# Substitutions in a nanobody designed against a DUF2255 family protein

Target, a DUF2255 family protein from Actinomycetes: MTDWNEADLNRIGAAEELDLESERGDGTLRAPVTMWVVRAGDRLYVRSVKGTDGPWYRGTRSRHQGRVRAGGVRADVTFHDAAPNEYADVDAAYRTKYGRYPSIVEHVLTEQARASTLRLEPR

Starting nanobody (VHH): QVQLVESGGGSVQAGGSLRLSCAASGSKISGYTVAWFRQAPGKGREGVAVIFFDPSYADAVKGRFTISQDNAKNTLYLQMNSLKPEDTAMYYCAASDGSALFRLLFDPENQQYWGQGTQVTVSS

Predicted complex (target, then binder):
């Protein structure tokens, strides 16, 4: 298990957007997809507004590994399914960071979106 | 991967109506944010209408165009009423993946999949 260094955690957590590339079964990277990213404590999370039906989320299911780019940081990561007891902190992080977009934030806080919550672990 | 095929374009007189269809295959359209773009001769592609969760429209088409999505048929539609000569363009169906950031919804550079387009010509 690898933790984010503080500089990367700050830069990625403060970035408005994150590009995510999931690995195919053969280890090659899929094209990057732009999404929101939030920091809760010393962890970083992403969600699909389309829930587990979202194509980028489904892409992570192949190998649970990939690459992210945000705030000038590029990192290889493992995608971990968040446990339901993490959802409240992640919800609060979305409200704080993106509260100026209340309609979109409402959609990332649905049960369907919550089910797609992934924690990014550097590797 | 999703493939998109537009149909329903044609020539109409000003004030007329057309309905465009975009048939999707290879993936469920419900997993994407889907939109209509158009390109007039000599111009870049511009966003016309998008479905994120609710429909949104470019100012030029508000009140005249209606975007809709039928997930059972895996098809996106654009109903175009009160057509004007300035609506003459090649119309494209587009799909994007991700958290569907609002600023990117109408940006052609952030669409991942495109159809080949269907021509709409509105004569005065």
């Amino acid at each position: 298990m690898t933790d984010w260094n503080e500089a990367d955690l700050n830069r990625i957590g403060a970035a408005e957007e994150l590009d995510l590339e999931s690995e195919r079964g053969d280890g090659t990277l899929r094209a990057p997809v732009t999404m929101w990213v939030v920091r809760a404590g010393d962890r970083l999370y992403v969600r699909s507004v389309k829930g587990t039906d979202g194509p980028w989320y489904r892409g992570t299911r192949s190998r649970h590994q990939g690459r992210v780019r945000a705030g000038g940081v590029r990192a290889d990561v493992t995608f971990h399914d968040a446990a339901p007891n993490e959802y409240a902190d992640v919800d609060a992080a979305y409200r704080t960071k993106y509260g100026r977009y209340p309609s979109i934030v409402e959609h990332v806080l649905t049960e369907q979106a919550r089910a797609s919550t992934l924690r990014l672990e550097p590797r | 991967q999703v493939q998109l095929v537009e149909s329903g374009g044609g020539s109409v007189q000003a004030g007329g109506s057309l309905r465009l269809s975009c048939a999707a295959s290879g993936s469920k359209i419900s997993g994407y944010t889907v939109a209509w773009f158009r390109q007039a001769p000599g111009k870049g592609r511009e966003g016309v209408a998008v479905i994120f969760f609710d429909p949104s429209y470019a100012d030029a088409v508000k009140g005249r165009f209606t975007i809709s999505q039928d997930n059972a048929k895996n098809t996106l539609y654009l109903q175009m009423n009160s057509l004007k000569p300035e609506d003459t363009a090649m119309y494209y169906c587009a799909a994007s993946d991700g958290s569907a950031l609002f600023r990117l919804l109408f940006d052609p550079e952030n669409q991942q999949y495109w159809g080949q387009g269907t021509q709409v010509t509105v004569s005065s």

The target site comprised strand residues V33, T34 and M35; loop residues including E16, E17, P32, W36 and R47–K50; and helical residues P55, W56, S103, I104 and H107. Numbering is sequential along each chain rather than by an antibody scheme. All structures and changes in binding described here were computed, not measured. Each variant was made from the baseline, the best design up to that point, and compared with it.

1. G98S replaced a CDR3 glycine that lay in faint contact with target V33, T34, V49 and W56. With this substitution, recognition of the target was predicted to deteriorate. No reliable pose emerged, leaving the cause unclear.

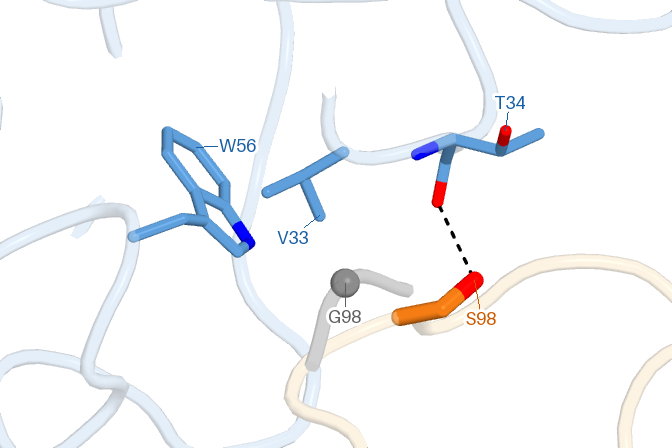
G98S near target V33, T34 and W56, with the old side chain gray, the new one orange and target residues blue. Each close-up shows one of several predicted models, with close polar atoms joined by dashes; some don't hold up in repeat predictions, and the text doesn't count them.

2. S99V replaced a CDR3 serine that packed against target M35 and hydrogen-bonded to the R47 backbone. The binder bearing it was predicted to perform like the baseline, which was retained. Valine only grazed target T34 and V49, but binder A100 gained packing on target W36, perhaps offsetting the lost bond.

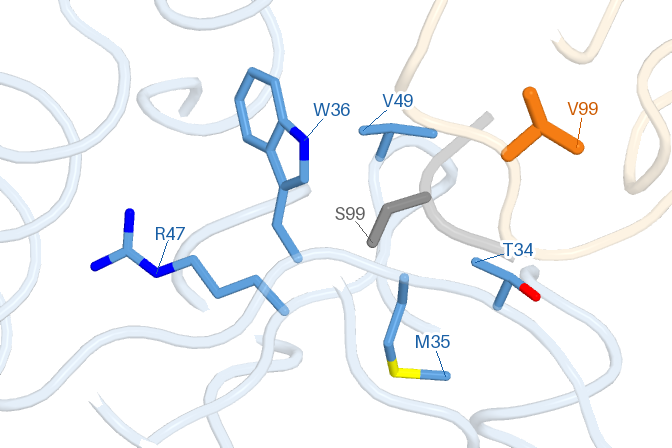
S99V with target T34, M35, W36, R47 and V49.

3. L104A shortened a CDR3 leucine that rested on target T34. The computed outcome was a binder likely looser than the baseline. Its placement was uncertain, but the leucine's nonpolar bulk may have helped seat the loop.

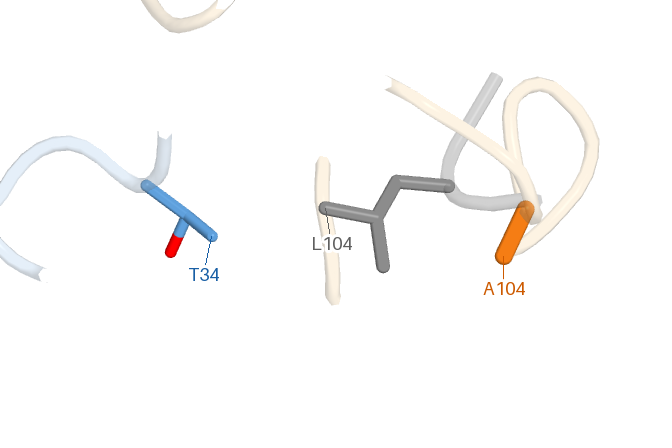
L104A beside target T34, with the variant laid onto the earlier design's pose.

4. G98S/S99Q changed both the lightly contacting glycine and the serine that met target M35 and R47. Recognition was predicted to improve, and the variant became the baseline. Binder S98 hydrogen-bonded to the target T34 backbone. Q99 paired backbone to backbone with target T34, packed on M35, W36, S48 and V49, and made hydrogen bonds with W36, W56 and the R47 and V49 backbones. Glutamine's reach and polar tip probably mattered, since G98S alone had fared poorly, but S99Q was not tested separately.

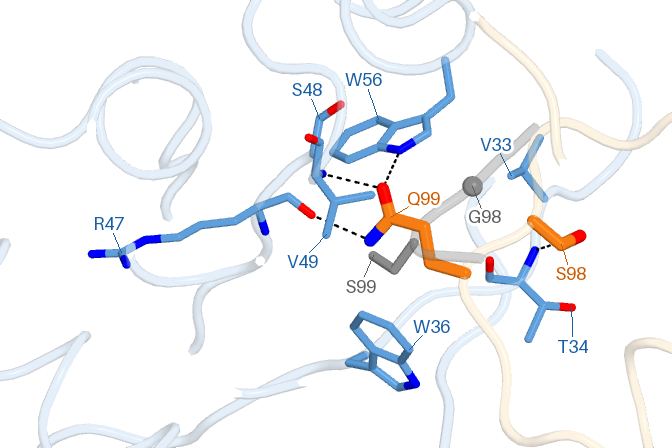
G98S/S99Q with target V33, T34, W36, R47, S48, V49 and W56.

5. G31I replaced a CDR1 glycine that skimmed target K50 and P55. The binder bearing it was predicted to outperform the baseline and was carried forward. Isoleucine packed on target P55, plausibly covering the nonpolar ring as glycine could not, although binder L101 lost its packing on target E17.

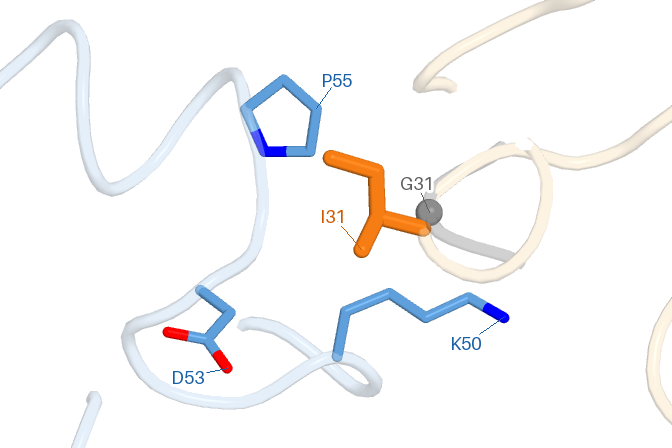
G31I with target K50, D53 and P55.

6. Y32N replaced the adjacent CDR1 tyrosine, which also lay against target P55. The modelled binder was likely far looser than the baseline. No dependable pose was obtained. Aromatic rings stack well on proline, and a small amide was probably a poor substitute.

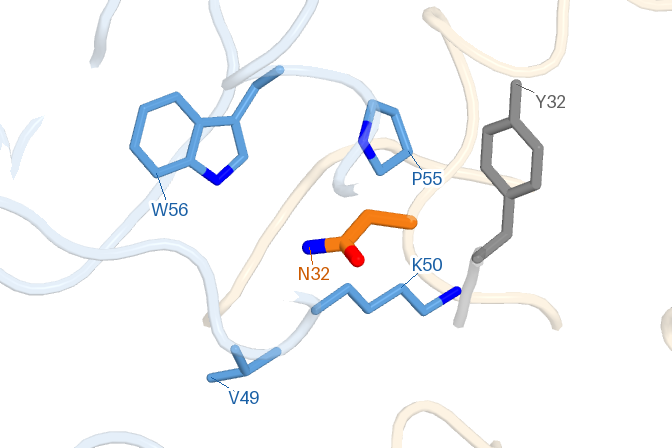
Y32N with target V49, K50, P55 and W56.

7. N110Y enlarged a CDR3 asparagine that scarcely reached target T34. Recognition was predicted to improve, and the substitution was kept. Tyrosine packed on that threonine, suggesting that the larger side chain closed a gap.

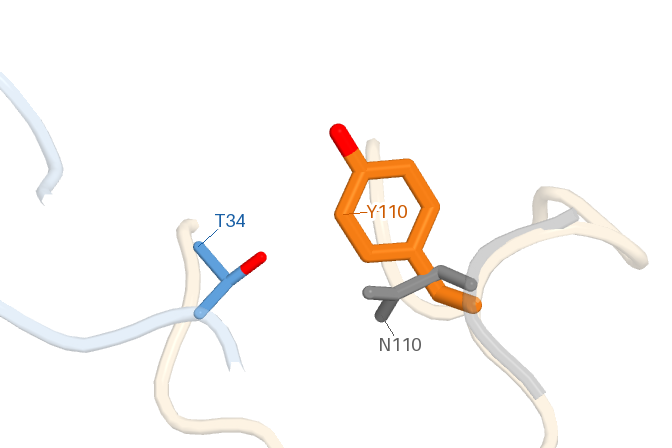
N110Y beside target T34.

8. Q99E/A100P/Y110N altered the extensively bonded glutamine, an alanine lightly touching target E17, T34 and W36, and the tyrosine on target T34. This binder was predicted to underperform the baseline by a wide margin. E99 kept the backbone pairing with target T34 and bonded to S48, while P100 packed on target W36 and I104. N110 made no lasting contact, and binder D97 lost its hold on target W56. The loss could not be assigned to any one substitution.

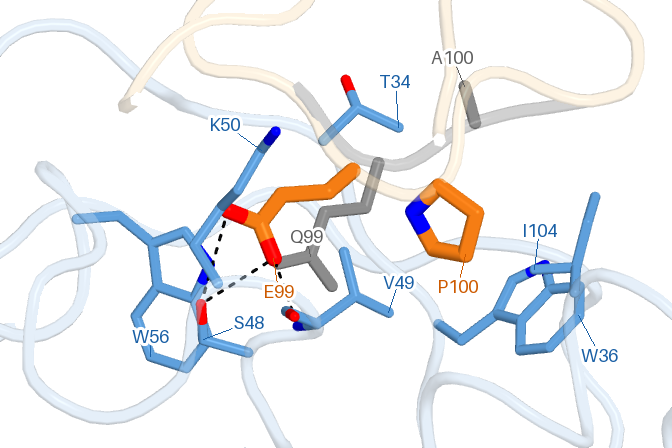
Q99E and A100P with target T34, W36, S48, V49, K50, W56 and I104.

9. A100F placed a ring where alanine had only brushed target E17, T34 and W36. The computed outcome was a binder likely much looser than the baseline. Phenylalanine packed on target M35, W36, V49, I104 and V108, but binder Q99 lost its M35 packing and W36 hydrogen bond, and binder F52 shifted from target W36 to I104. The ring apparently gained its contacts by displacing its neighbors.

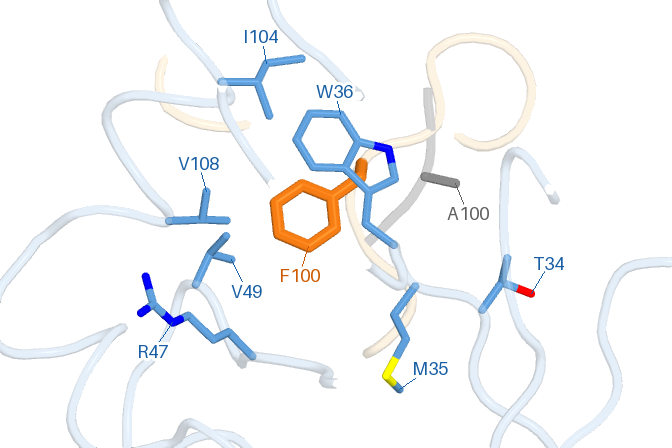
A100F with target T34, M35, W36, R47, V49, I104 and V108.

10. I31G/Q99D removed the isoleucine on target P55 and shortened the glutamine lying between target T34 and V49. Recognition was predicted to deteriorate sharply. D99 formed a salt bridge with target K50 and kept several hydrogen bonds, but no longer packed on M35, W36 or S48. G31 barely met target P55, and binder S30 lost its bond to target K50. Reduced packing at either position may have outweighed the new charge pair.

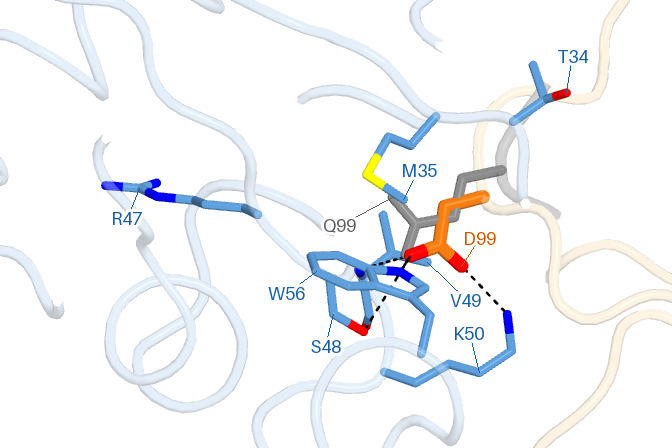
Q99D with target T34, M35, R47, S48, V49, K50 and W56.

11. Y32W exchanged the tyrosine on target P55 for a larger aromatic residue. The binder bearing it was predicted to match the baseline, so tyrosine stayed. Tryptophan packed on the same proline. Together with Y32N, this suggested that an aromatic face mattered more than its exact size.

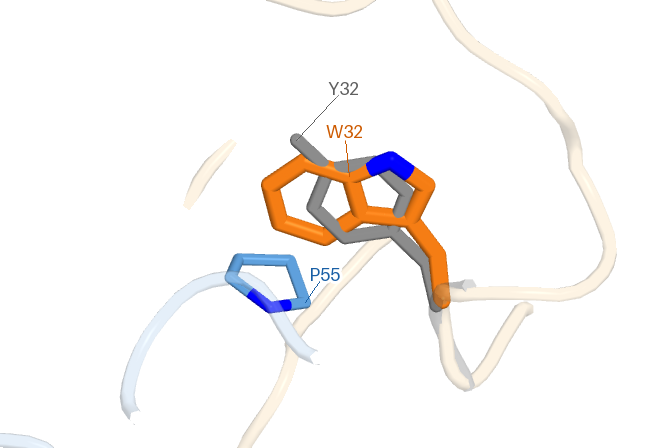
Y32W beside target P55.

12. Y110K replaced the tyrosine that packed on target T34. The modelled binder was likely on par with the baseline, which was unchanged. Lysine kept that packing, hydrogen-bonded to the threonine and formed a salt bridge with target D19. The cost of stripping water from these polar groups may have cancelled their benefit.

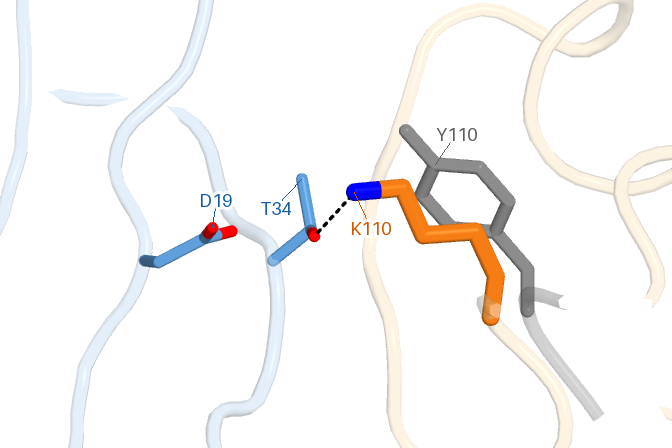
Y110K with target D19 and T34.

13. F52L replaced a CDR2 phenylalanine that rested on target W36. Recognition was predicted to improve, and leucine was adopted. It packed on the same tryptophan, while binder A100 gained packing on target E17 and binder Q99 lost its bond to target W36. These contacts did not clearly explain the gain.

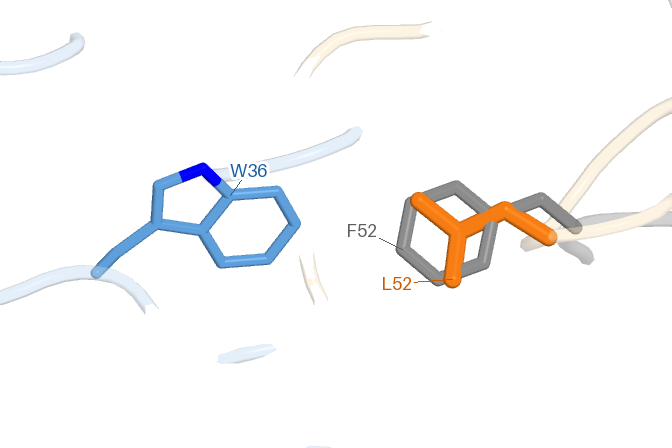
F52L beside target W36.

14. F53Y/Q99E/Q112H changed a CDR2 phenylalanine on target W36, V49, S103 and H107, the glutamine bonded to target T34, R47, V49 and W56, and a CDR3 glutamine grazing target P32 and V33. This binder was predicted to outperform the baseline and replaced it. Y53 kept the ring's contacts except target V49. E99 hydrogen-bonded to target S48, W56 and the T34 and V49 backbones. H112 bonded to the target P32 backbone and packed on V33, and binder L52 gained a backbone bond to target K50. Individual contributions were unresolved, but glutamate was evidently compatible with position 99, despite variant 8.

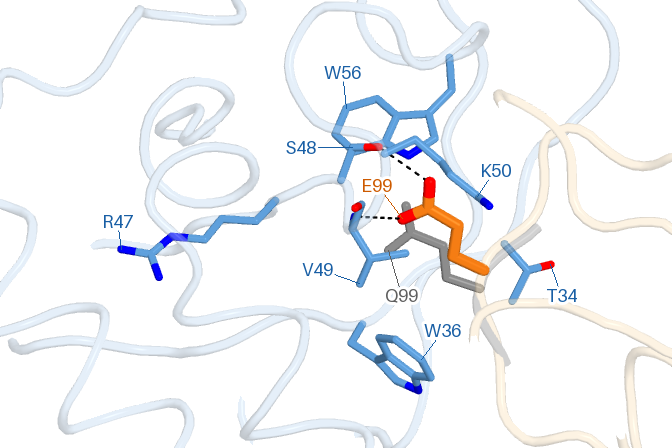
Q99E with target T34, W36, R47, S48, V49, K50 and W56.

15. A100P replaced the alanine, by then packed on target E17 and T34. The computed outcome was a binder likely looser than the baseline. Proline packed on target V49 instead. Binder L52 and Y53 both lost target W36, and L52 lost its bond to target K50. Proline's constrained backbone may have reshaped CDR3 and disturbed CDR2.

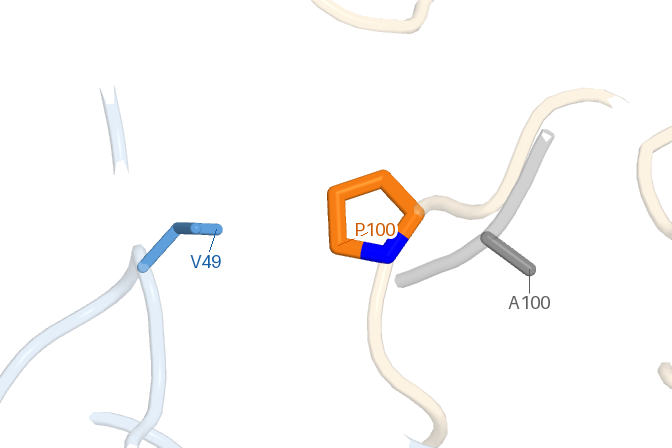
A100P beside target V49, with the old binder laid onto the new pose.

16. E99T shortened the glutamate bonded to target T34, S48, V49 and W56. Recognition was predicted to deteriorate greatly. Threonine retained the backbone pairing with target T34 and packing on V49, but lost the other hydrogen bonds, probably for lack of reach.

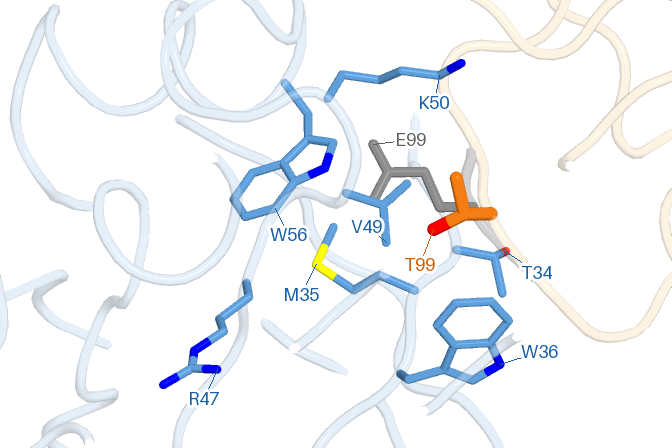
E99T with target T34, M35, W36, R47, V49, K50 and W56.

The best design overall was variant 14, carrying G31I/F52L/F53Y/G98S/S99E/N110Y/Q112H relative to the start. It was predicted to bind far better than the starting nanobody, with a confidently modelled interface.

Final nanobody: QVQLVESGGGSVQAGGSLRLSCAASGSKISIYTVAWFRQAPGKGREGVAVILYDPSYADAVKGRFTISQDNAKNTLYLQMNSLKPEDTAMYYCAASDSEALFRLLFDPEYQHYWGQGTQVTVSS

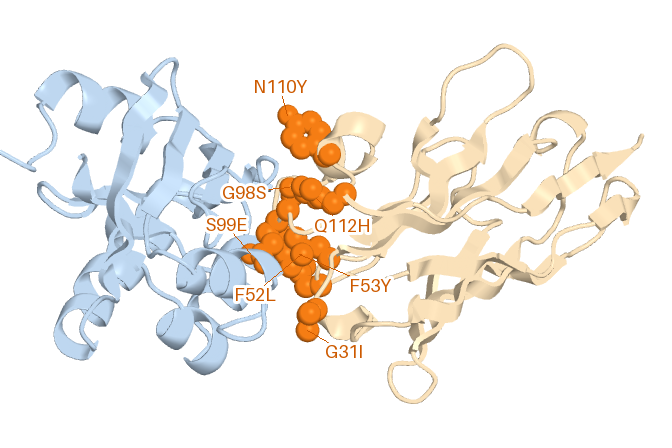
The final complex, with the target pale blue, the binder pale orange and side chains differing from the start shown as orange spheres.

The predictions favored a CDR3 anchored along the target strand at T34. Binder position 99 was best served by a long polar side chain, glutamine or glutamate, reaching the target's S48–V49 loop and W56. It was accompanied by serine at 98, which had been unfavorable alone. Binder position 100 suited a small residue, position 104 preferred leucine to alanine, and position 110 favored tyrosine or lysine, both long enough to pack on target T34.

Around this anchor, the models favored covering target P55 with isoleucine at binder position 31 and an aromatic ring at 32, and meeting target W36 with leucine at 52. Binder Y53 and H112 extended the interface to target H107 and P32, though neither was tested alone. The predictions argued against shortening position 99 once it was anchored, placing phenylalanine or proline at 100, and putting a small polar residue at 32. Extra contacts or salt bridges did not by themselves bring a predicted gain.